The target was the acyl carrier protein from Hyellaceae.

Target sequence: MVSETVGNIVSNCLDIEPEHVTPTANLANDLGMDSLSWQELLITLEERFAIQISDEIAGTLVTVQELIERVVLIIQAKNKQSLQLQL

Starting antibody Fv, with heavy and light chains each numbered sequentially: VH: QVQLQESGPGLVKPSETLSVTCTVSGGSVSFLKVDWGWIRQPPGKGLEWIGSIDGFGKTNYNPSLKSRVTISVDTSKNQFSLKLSSVTAADTAVYYCARIEVMRDRTERGVGIYYFDHWGQGTLVTVSS VL: DIQMTQSPSTLSASVGDSVTITCRASQSISSYLAWYQQKPGKAPKLLIYKASTLQSGVPSRFSGSGSGTEFTLTISSLQPDDFATYYCQQDYSTPYTFGQGTKLEIK

Structure prediction before any mutation:
Amino acid sequence: MVSETVGNIVSNCLDIEPEHVTPTANLANDLGMDSLSWQELLITLEERFAIQISDEIAGTLVTVQELIERVVLIIQAKNKQSLQLQL
Amino acid sequence: QVQLQESGPGLVKPSETLSVTCTVSGGSVSFLKVDWGWIRQPPGKGLEWIGSIDGFGKTNYNPSLKSRVTISVDTSKNQFSLKLSSVTAADTAVYYCARIEVMRDRTERGVGIYYFDHWGQGTLVTVSS
Amino acid sequence: DIQMTQSPSTLSASVGDSVTITCRASQSISSYLAWYQQKPGKAPKLLIYKASTLQSGVPSRFSGSGSGTEFTLTISSLQPDDFATYYCQQDYSTPYTFGQGTKLEIK
């Protein structure tokens, strides 16, 4: 679910076919990411999942799988924090 | 705060390769939200954009210089460099490195805004026999 | 390439005056224009981007306007620190190009 959504967002931001967005694909070398498309991708992910992706974290991401895993972790941390506030 | 510092030889002979290195501190050359650029200014004259490189390694060169220009990054030293081959006296200038802020234009999808928000102090390179 | 032409080339004014510098593009560049200030022996400093947006830390007496082919930089209530050379730059398309500069001198 999150992985499929992230993959579709990457495909749309780069105007590439979804089947090219594989877990091992290198965002720059394989998919052609540049500074402008990177900003569009980050903003779209942040808006879609209501999360914030820090510049420090964003700078460590090289593959599609790394991006998906980091987005999942950020969503999980947000959900855990919300549950703790209700308790 | 990001700071940029140029270094290189001040004198280069005609037909040789001009080489200048920019050392970045207070930020990373691998930062994916900016580009890194080179601009030159002949003494007493205006500014000319030479080219740029981003954190993904993508380069963009001024067509007037493209056949002679190479811009590269050394992530281990947090530096990016300019090489300009086959120089003549016309290449005598102050060479600036700069950070290029890249922003999405929120009023128009797929369009970017590019400006030089941090500059090095510049280094004069003289091409002379 | 998009040519940027500034006018005037040299402008004399007194502290407290208001001045306007014009930049014209050889084709429409929408609003993709920046203004820089440069003092002798120093690197340029960004003042304004996207024609009218003031860079952080730049005094509000600097303002920019325009779109298409004609742009202005206005400096109200000139201070001694404002006497410098000013450059416009288009970021509409590569190669990015600069105006030839306007030197603002103390009268």
């Amino acid at each position: 679910m999150v992985s499929e959504t992230v993959g579709n967002i990457v495909s749309n931001c780069l105007d590439i076919e979804p089947e090219h967005v594989t877990p091992t694909a290198n965002l720059a070398n394989d998919l052609g990411m540049d500074s402008l498309s990177w900003q569009e991708l980050l903003i779209t992910l942040e808006e879609r999942f209501a999360i914030q992706i820090s510049d420090e974290i964003a700078g460590t991401l090289v593959t599609v799988q790394e991006l998906i895993e980091r987005v999942v972790l950020i969503i999980q941390a947000k959900n855990k924090q919300s549950l703790q506030l209700q308790l | 705060q990001v700071q940029l510092q140029e270094s290189g030889p001040g004198l280069v002979k005609p037909s040789e390769t001009l080489s200048v290195t920019c050392t970045v501190s207070g930020g990373s050359v691998s930062f994916l939200k900016v580009d890194w650029g080179w601009i030159r200014q002949p003494p007493g004259k205006g500014l000319e954009w030479i080219g740029s490189i981003d954190g993904f390694g993508k380069t963009n060169y001024n067509p007037s210089l493209k056949s002679r220009v190479t811009i590269s990054v050394d992530t281990s030293k947090n530096q990016f460099s300019l090489k300009l081959s086959s120089v003549t006296a016309a290449d005598t200038a102050v060479y600036y490195c700069a950070r290029i802020e890249v922003m999405r234009d929120r009023t128009e999808r797929g369009v970017g805004i590019y400006y030089f928000d941090h500059w090095g102090q510049g280094t004069l390179v003289t091409v002379s026999s | 390439d998009i040519q940027m032409t500034q006018s005037p080339s040299t402008l004399s004014a007194s502290v407290g005056d208001s001045v306007t510098i014009t930049c014209r593009a050889s084709q429409s560049i929408s609003s993709y224009l920046a203004w820089y200030q440069q003092k002798p022996g120093k690197a340029p400093k960004l003042l304004i981007y996207k024609a009218s947006t003031l860079q952080s830390g730049v005094p509000s007496r600097f303002s920019g306007s325009g779109s298409g082919t004609e742009f202005t930089l206005t400096i109200s209530s000139l201070q001694p620190d404002d006497f410098a050379t000013y450059y416009c730059q288009q970021d509409y398309s590569t190669p990015y190009t600069f105006g030839q500069g306007t030197k603002l001198e103390i009268k």

All structures and binding outcomes described here came from computation, and none was measured.

## Variant 1: heavy K33Y, D35N and F56L

In CDR-H1, heavy Lys33 formed a salt bridge with target Asp55 and both packed against and made a backbone hydrogen bond to target Gln39. Heavy Asp35 hydrogen-bonded to target Ser35. In CDR-H2, heavy Phe56 lay against target Ala28, Met33, Asp34 and Trp38.

Replacing them together was predicted to be damaging, and the starting design remained the baseline. The variant could not be placed reliably on the target, so its new contacts were unknown. Two charges and an aromatic ring had gone at once, and any of those losses could have mattered.

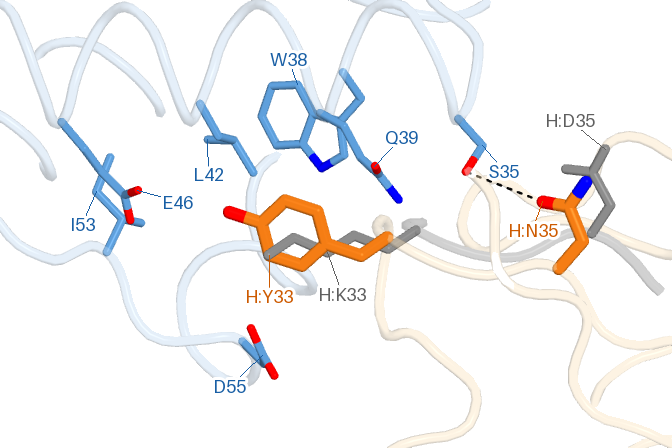
Heavy K33Y and D35N near target Ser35, Gln39 and Asp55, with old side chains in gray, new ones in orange and target residues in blue. Dashes in these pictures mark polar contacts in a single prediction; the text counts only contacts that most of the models share.

## Variant 2: heavy M103F

Heavy Met103, in CDR-H3, only grazed target Leu36 and Gln39.

Phenylalanine was predicted to be tolerated, with no real change in standing, and the edit was not kept. The ring just brushed target Leu36. Elsewhere, heavy Asp54 gained a hydrogen bond to the backbone of target Ser35, while heavy Val34 lost its backbone bond to that serine. A side chain this peripheral probably offered little to gain or lose.

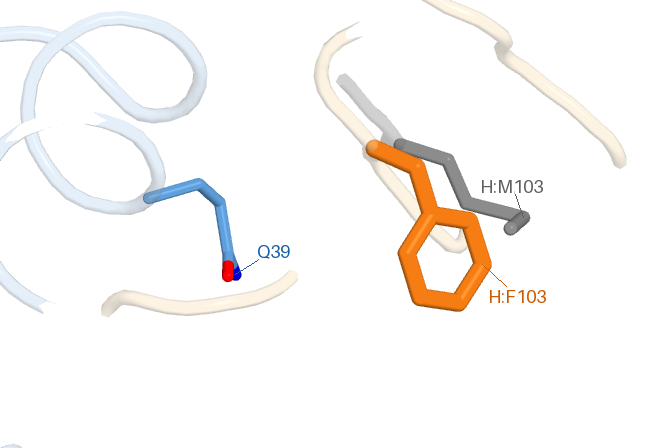
Heavy M103F beside target Gln39.

## Variant 3: heavy K33Y and G110W

Heavy Lys33 again gave up its place against target Gln39 and Asp55, this time alongside heavy Gly110, a CDR-H3 residue in faint contact with target Leu36.

The prediction for the pair was damaging, and both edits were dropped. No dependable complex emerged. Tyrosine at heavy 33 had now appeared in two setbacks, but never alone, and replacing a flexible glycine with tryptophan could itself have distorted the loop.

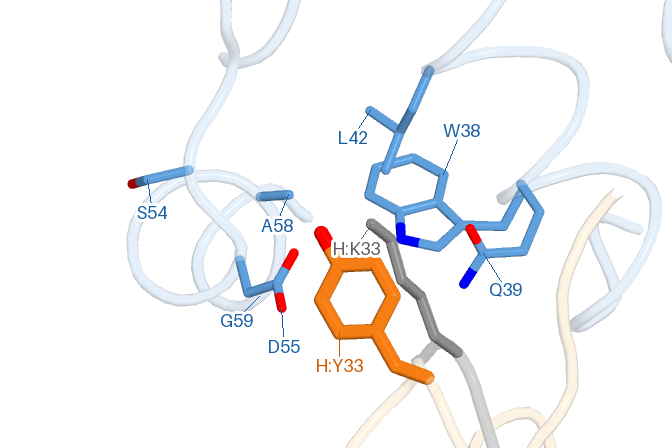
Heavy K33Y among target Trp38, Gln39, Asp55, Ala58 and Gly59.

## Variant 4: heavy G110S and V111Q

Heavy Gly110 and Val111 sat side by side in CDR-H3, each at the limit of contact with target Leu36.

These polar replacements were predicted to be advantageous, and both entered the baseline. Heavy Ser110 made no persistent target contact, and heavy Gln111 still only skimmed Leu36. The differences lay elsewhere: heavy Asp54 hydrogen-bonded to the backbone of target Ser35, heavy Phe56 packed against that serine, and heavy Arg104 bonded to the backbone of target Leu36. Heavy Leu32 and Val34 lost their backbone bonds to target Ser35. The benefit was probably indirect, perhaps through loop shape, and could not be assigned to either edit.

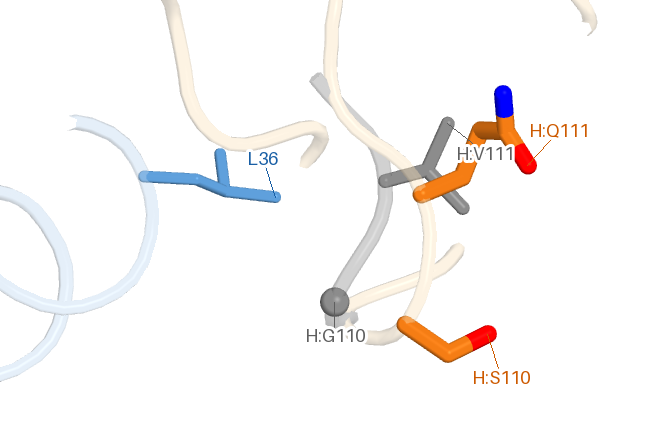
Heavy G110S and V111Q near target Leu36.

## Variant 5: heavy F56A and R109G

Heavy Phe56 now covered target Ala28, Met33, Asp34, Ser35 and Trp38, where a loop runs into a helix. Heavy Arg109, in CDR-H3, formed a salt bridge with target Glu40.

Cutting both back was predicted to be severely damaging, and the baseline stood. The variant had no convincing binding mode. Alanine could hardly cover the ring's footprint and glycine could not pair with a carboxylate, so either edit offered a plausible explanation.

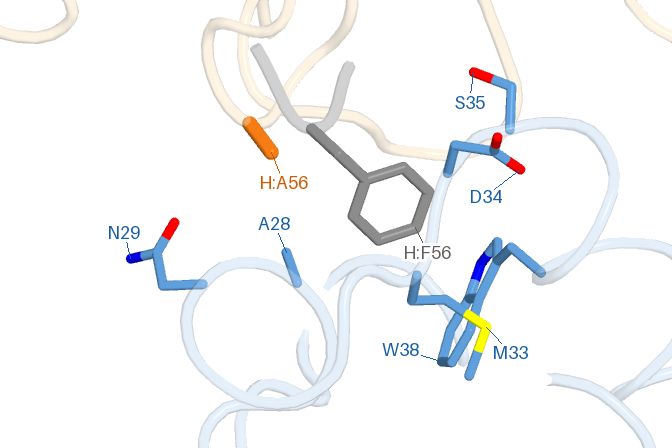
Heavy F56A facing target Ala28, Met33, Asp34, Ser35 and Trp38.

## Variant 6: heavy K58Y and R106F

Heavy Lys58, in CDR-H2, lay against target Asp34 and formed a salt bridge with it. Heavy Arg106, in CDR-H3, rested on target Ile43 and paired with Glu47.

The aromatic substitutions were predicted to be highly damaging and were discarded. Their placement remained uncertain. Rings can supply packing, but they cannot balance acidic side chains, and losing positive charge at both sites probably suited this surface poorly.

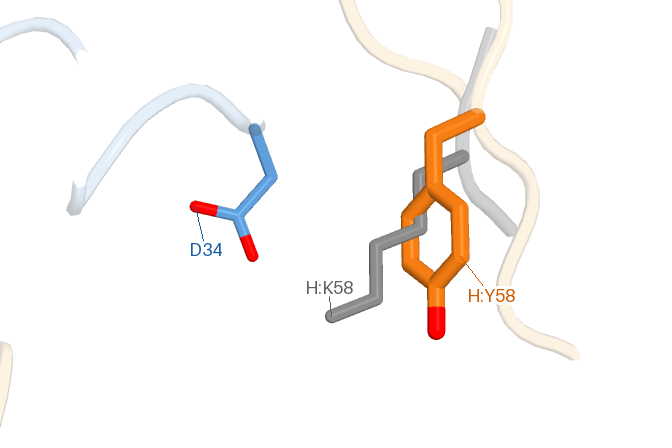
Heavy K58Y next to target Asp34.

## Variant 7: heavy R104L, R106H and Y114I

All three edits fell in CDR-H3. Heavy Arg104 packed against target Leu36 and Glu40, bonding to the backbone of the former and forming a salt bridge with the latter. Heavy Arg106 engaged target Ile43 and Glu47, while heavy Tyr114 scarcely reached target Leu36.

This combination was predicted to be damaging and was not retained. It gave no trustworthy complex. Leucine is uncharged and histidine is mostly neutral at physiological pH, so lost pairing with the glutamates was a reasonable suspect, though no edit was isolated.

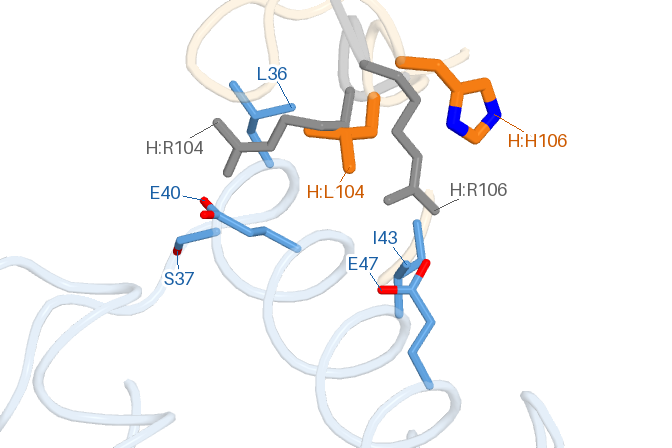
Heavy R104L and R106H along target Leu36, Glu40, Ile43 and Glu47.

## Variant 8: heavy L32G and G112D

Heavy Leu32, in CDR-H1, nestled against target Trp38 and Gly59. Heavy Gly112, in CDR-H3, had only a glancing contact with target Leu36.

A strongly damaging effect was predicted, leaving the baseline unchanged and the variant's position unresolved. One edit removed a hydrophobic partner for the tryptophan, and the other brought negative charge toward an already acidic target. Either or both may have been responsible.

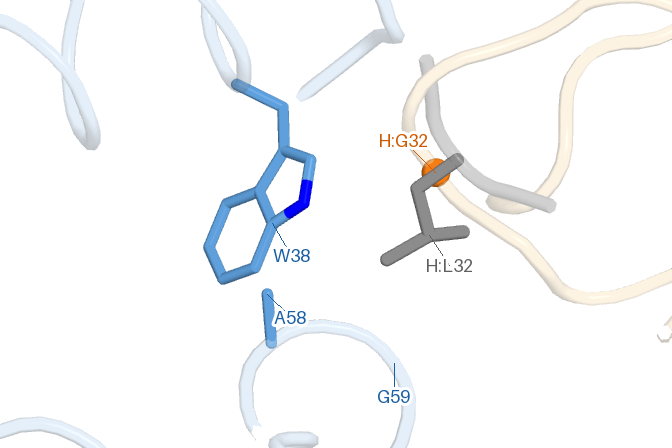
Heavy L32G beside target Trp38, Ala58 and Gly59.

## Variant 9: heavy F56I

Here heavy Phe56 was edited alone, at its patch spanning target Ala28, Met33 through Ser35, and Trp38.

Isoleucine was predicted to be damaging, so phenylalanine stayed. Although no reliable arrangement was found, the single edit tied the loss to this position. Isoleucine is hydrophobic, but its short, branched shape probably could not reproduce the ring's broad contact.

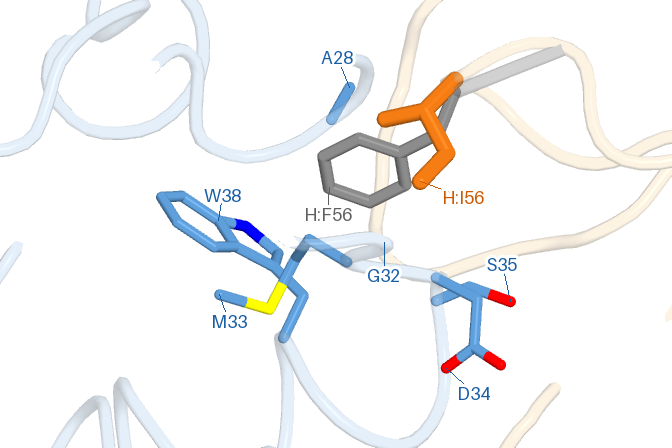
Heavy F56I, laid onto the earlier design's pose, with target Ala28, Met33, Asp34, Ser35 and Trp38.

## Variant 10: heavy F56T and R109G

Threonine replaced heavy Phe56 at the patch around target Met33 and Trp38, and glycine replaced heavy Arg109, the partner of target Glu40.

The two were predicted to be very damaging and were set aside. As with alanine in the same pairing, the complex was poorly defined. A small polar residue seemed an unlikely substitute for the ring, but the cost of losing the arginine could not be separated out.

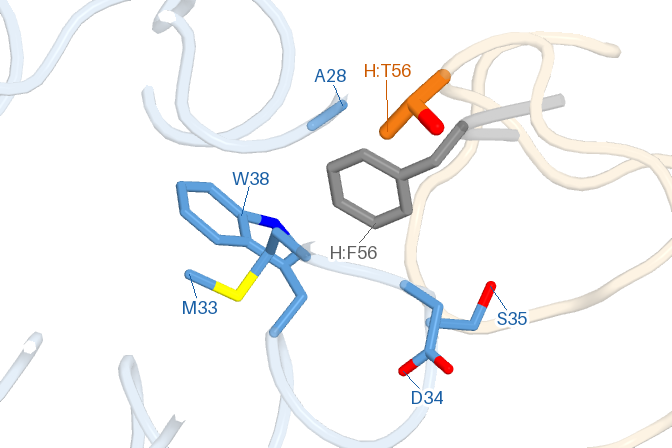
Heavy F56T opposite target Ala28, Met33, Asp34, Ser35 and Trp38.

## Variant 11: heavy F56L, V102P and M103Y

Besides heavy Phe56 and its patch around target Trp38, this variant altered two CDR-H3 residues. Heavy Val102 packed against target Leu36, which heavy Met103 only brushed.

The predicted result was severely damaging, and none of the edits survived. There were no dependable contacts to inspect. Proline removes a backbone hydrogen-bond donor and restricts loop geometry, which might have compounded the loss of the ring at heavy 56.

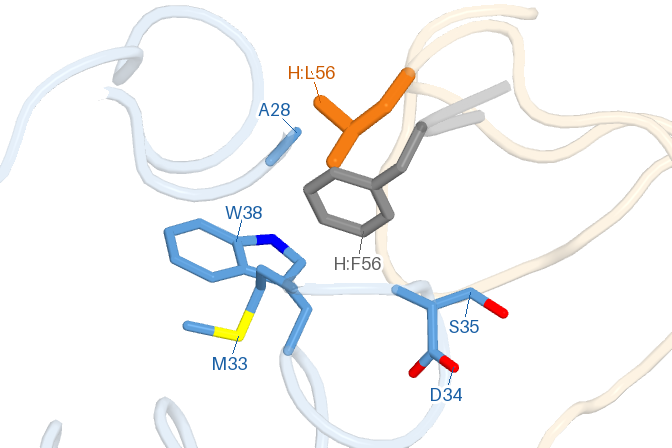
Heavy F56L, from the three-edit variant, near target Ala28, Met33, Asp34, Ser35 and Trp38.

## Variant 12: heavy F56L

Leucine was now the sole edit, replacing heavy Phe56 against target Ala28, Met33, Asp34, Ser35 and Trp38.

Alone it was predicted to be highly damaging, and the baseline held. Again the antibody found no well-defined position. This edit could therefore have accounted for the preceding setback without help from CDR-H3. Together with isoleucine, it suggested that the patch needed a flat aromatic surface more than hydrophobicity alone.

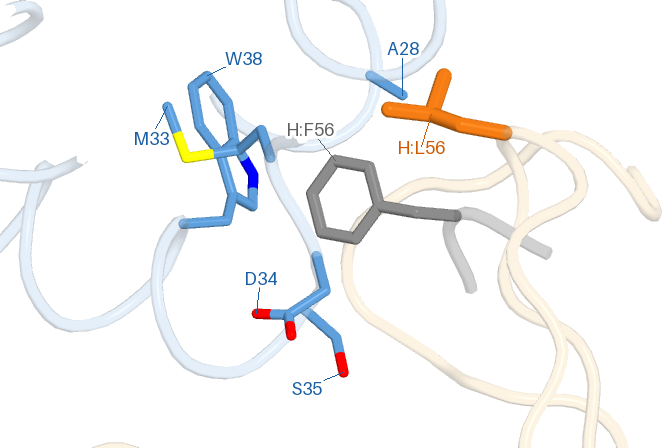
Heavy F56L as a single edit, with target Ala28, Met33, Asp34, Ser35 and Trp38.

## Variant 13: heavy K33L

In the baseline, heavy Lys33 packed against target Gln39 and Asp55 and formed a salt bridge with the aspartate.

Leucine was predicted to be strongly advantageous and was carried forward. It packed against target Asp55, Ala58 and Gly59. Heavy Phe31 shifted from target Asp55 to Gly59 and Thr60, and heavy Leu32 gained a backbone-to-backbone hydrogen bond with target Gly59. Heavy Val102 and Arg104 stopped packing against target Leu36.

Alanine and glycine leave a helix surface open to close approach, and a compact nonpolar side chain probably let CDR-H1 settle onto it. That fit apparently outweighed the salt bridge. The earlier tyrosine may have been too bulky, although its companion edits left this unproven.

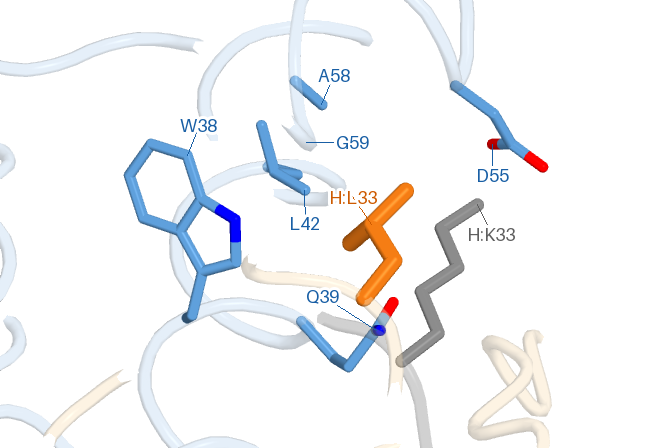
Heavy K33L with target Gln39, Asp55, Ala58 and Gly59.

## Variant 14: heavy D35W and R109W

Heavy Asp35 hydrogen-bonded to target Ser35. In the new baseline, heavy Arg109 lay across target Glu40 and Ile43, formed salt bridges with Glu40 and Glu47, and hydrogen-bonded to Thr44.

The two tryptophans were predicted to be severely damaging and were not adopted. No credible complex was obtained. An indole could not replace the arginine's charge pairing, and the other might have crowded the serine, but their shares of the loss were unknown.

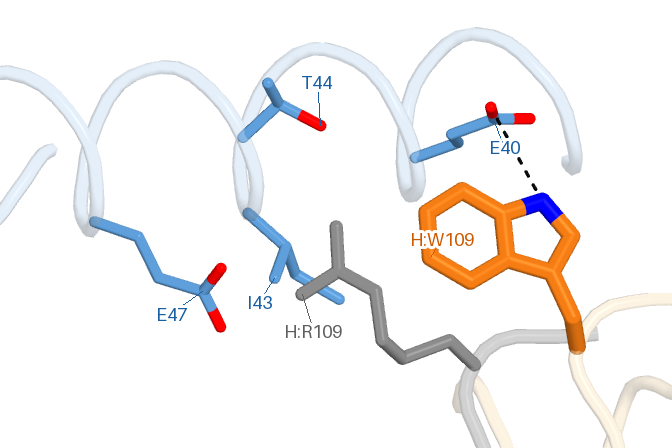
Heavy R109W over target Glu40, Ile43, Thr44 and Glu47.

## Variant 15: heavy F56M

Heavy Phe56 by now reached target Leu27 as well as Ala28, Met33, Asp34, Ser35 and Trp38.

Methionine was predicted to be very damaging, so the ring was retained. The variant could not be positioned with any certainty. Even a long, adaptable hydrophobic chain seemed unable to stand in for a rigid, flat face.

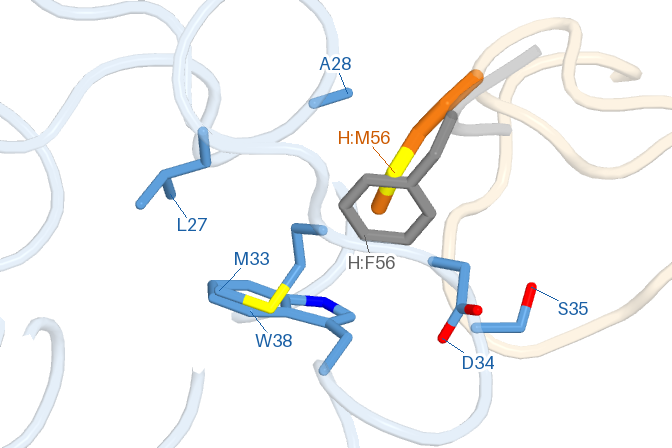
Heavy F56M amid target Leu27, Ala28, Met33, Asp34, Ser35 and Trp38.

## Variant 16: heavy G55A, K58R and Y114R

In CDR-H2, heavy Gly55 grazed target Ala28, and heavy Lys58 packed and paired with target Asp34. In CDR-H3, heavy Tyr114 made marginal contact with target Leu36.

Together the edits were predicted to be advantageous, and all were kept. Heavy Ala55 still only grazed target Ala28. Heavy Arg58 lacked the salt bridge but stayed against target Asp34 and hydrogen-bonded to the backbone of Gly32. Heavy Arg114 bonded to target Ser35, and heavy Leu32 gained packing against target Leu27. Arginine's reach and hydrogen-bond donors plausibly helped, as might the added positive charge, though no single edit could be credited.

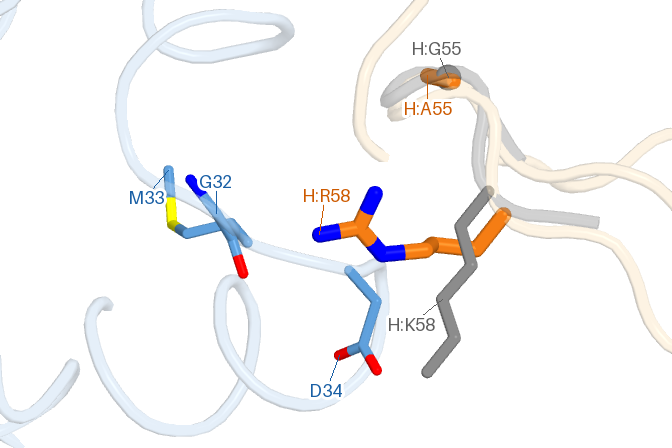
Heavy K58R and G55A near target Gly32, Met33 and Asp34.

## What the predictions favored

Variant 16 was the best design overall, combining heavy K33L, G55A, K58R, G110S, V111Q and Y114R with an unchanged light chain. It was predicted to be strongly advantageous relative to the start, with a confidently modelled interface.

Final sequence: VH: QVQLQESGPGLVKPSETLSVTCTVSGGSVSFLLVDWGWIRQPPGKGLEWIGSIDAFGRTNYNPSLKSRVTISVDTSKNQFSLKLSSVTAADTAVYYCARIEVMRDRTERSQGIRYFDHWGQGTLVTVSS VL: DIQMTQSPSTLSASVGDSVTITCRASQSISSYLAWYQQKPGKAPKLLIYKASTLQSGVPSRFSGSGSGTEFTLTISSLQPDDFATYYCQQDYSTPYTFGQGTKLEIK

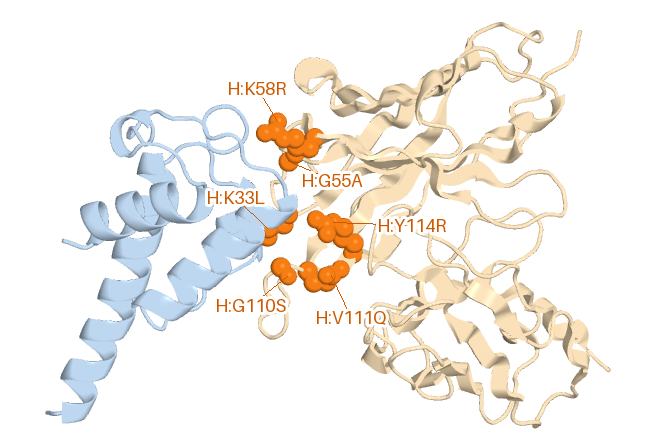
The final complex, with the target in pale blue, the binder in pale orange and side chains that differ from the start as orange spheres.

The heavy chain carried the interface, and the clearest preferences came from single edits. The predictions favored phenylalanine at heavy 56, covering target Leu27, Ala28, Met33 through Ser35, and Trp38. They also favored leucine over lysine at heavy 33, against target Asp55, Ala58 and Gly59, with heavy Phe31 and Leu32 extending the nonpolar contact.

Around these sites, the modelled interface relied on hydrogen bonds, from heavy Asp54 and Arg114 to target Ser35, from heavy Arg58 to target Gly32, and from the backbone of heavy Val102 to target Gln39. The acidic face appeared to want long, positive side chains. In the final model, heavy Arg104 paired with target Glu46 and Asp55, heavy Arg106 with Glu46, and heavy Arg109 with Glu47, and all three packed against target Ile43. Heavy Glu101 remained close to target Asp55, a possible repulsion that was never tested.

The predictions argued most firmly against nonaromatic replacements at heavy 56. On the weaker evidence of combined edits, they also disfavored stripping the CDR-H3 arginines, removing the side chain at heavy 32, placing bulky rings at heavy 33 or 35, and adding negative charge at heavy 112.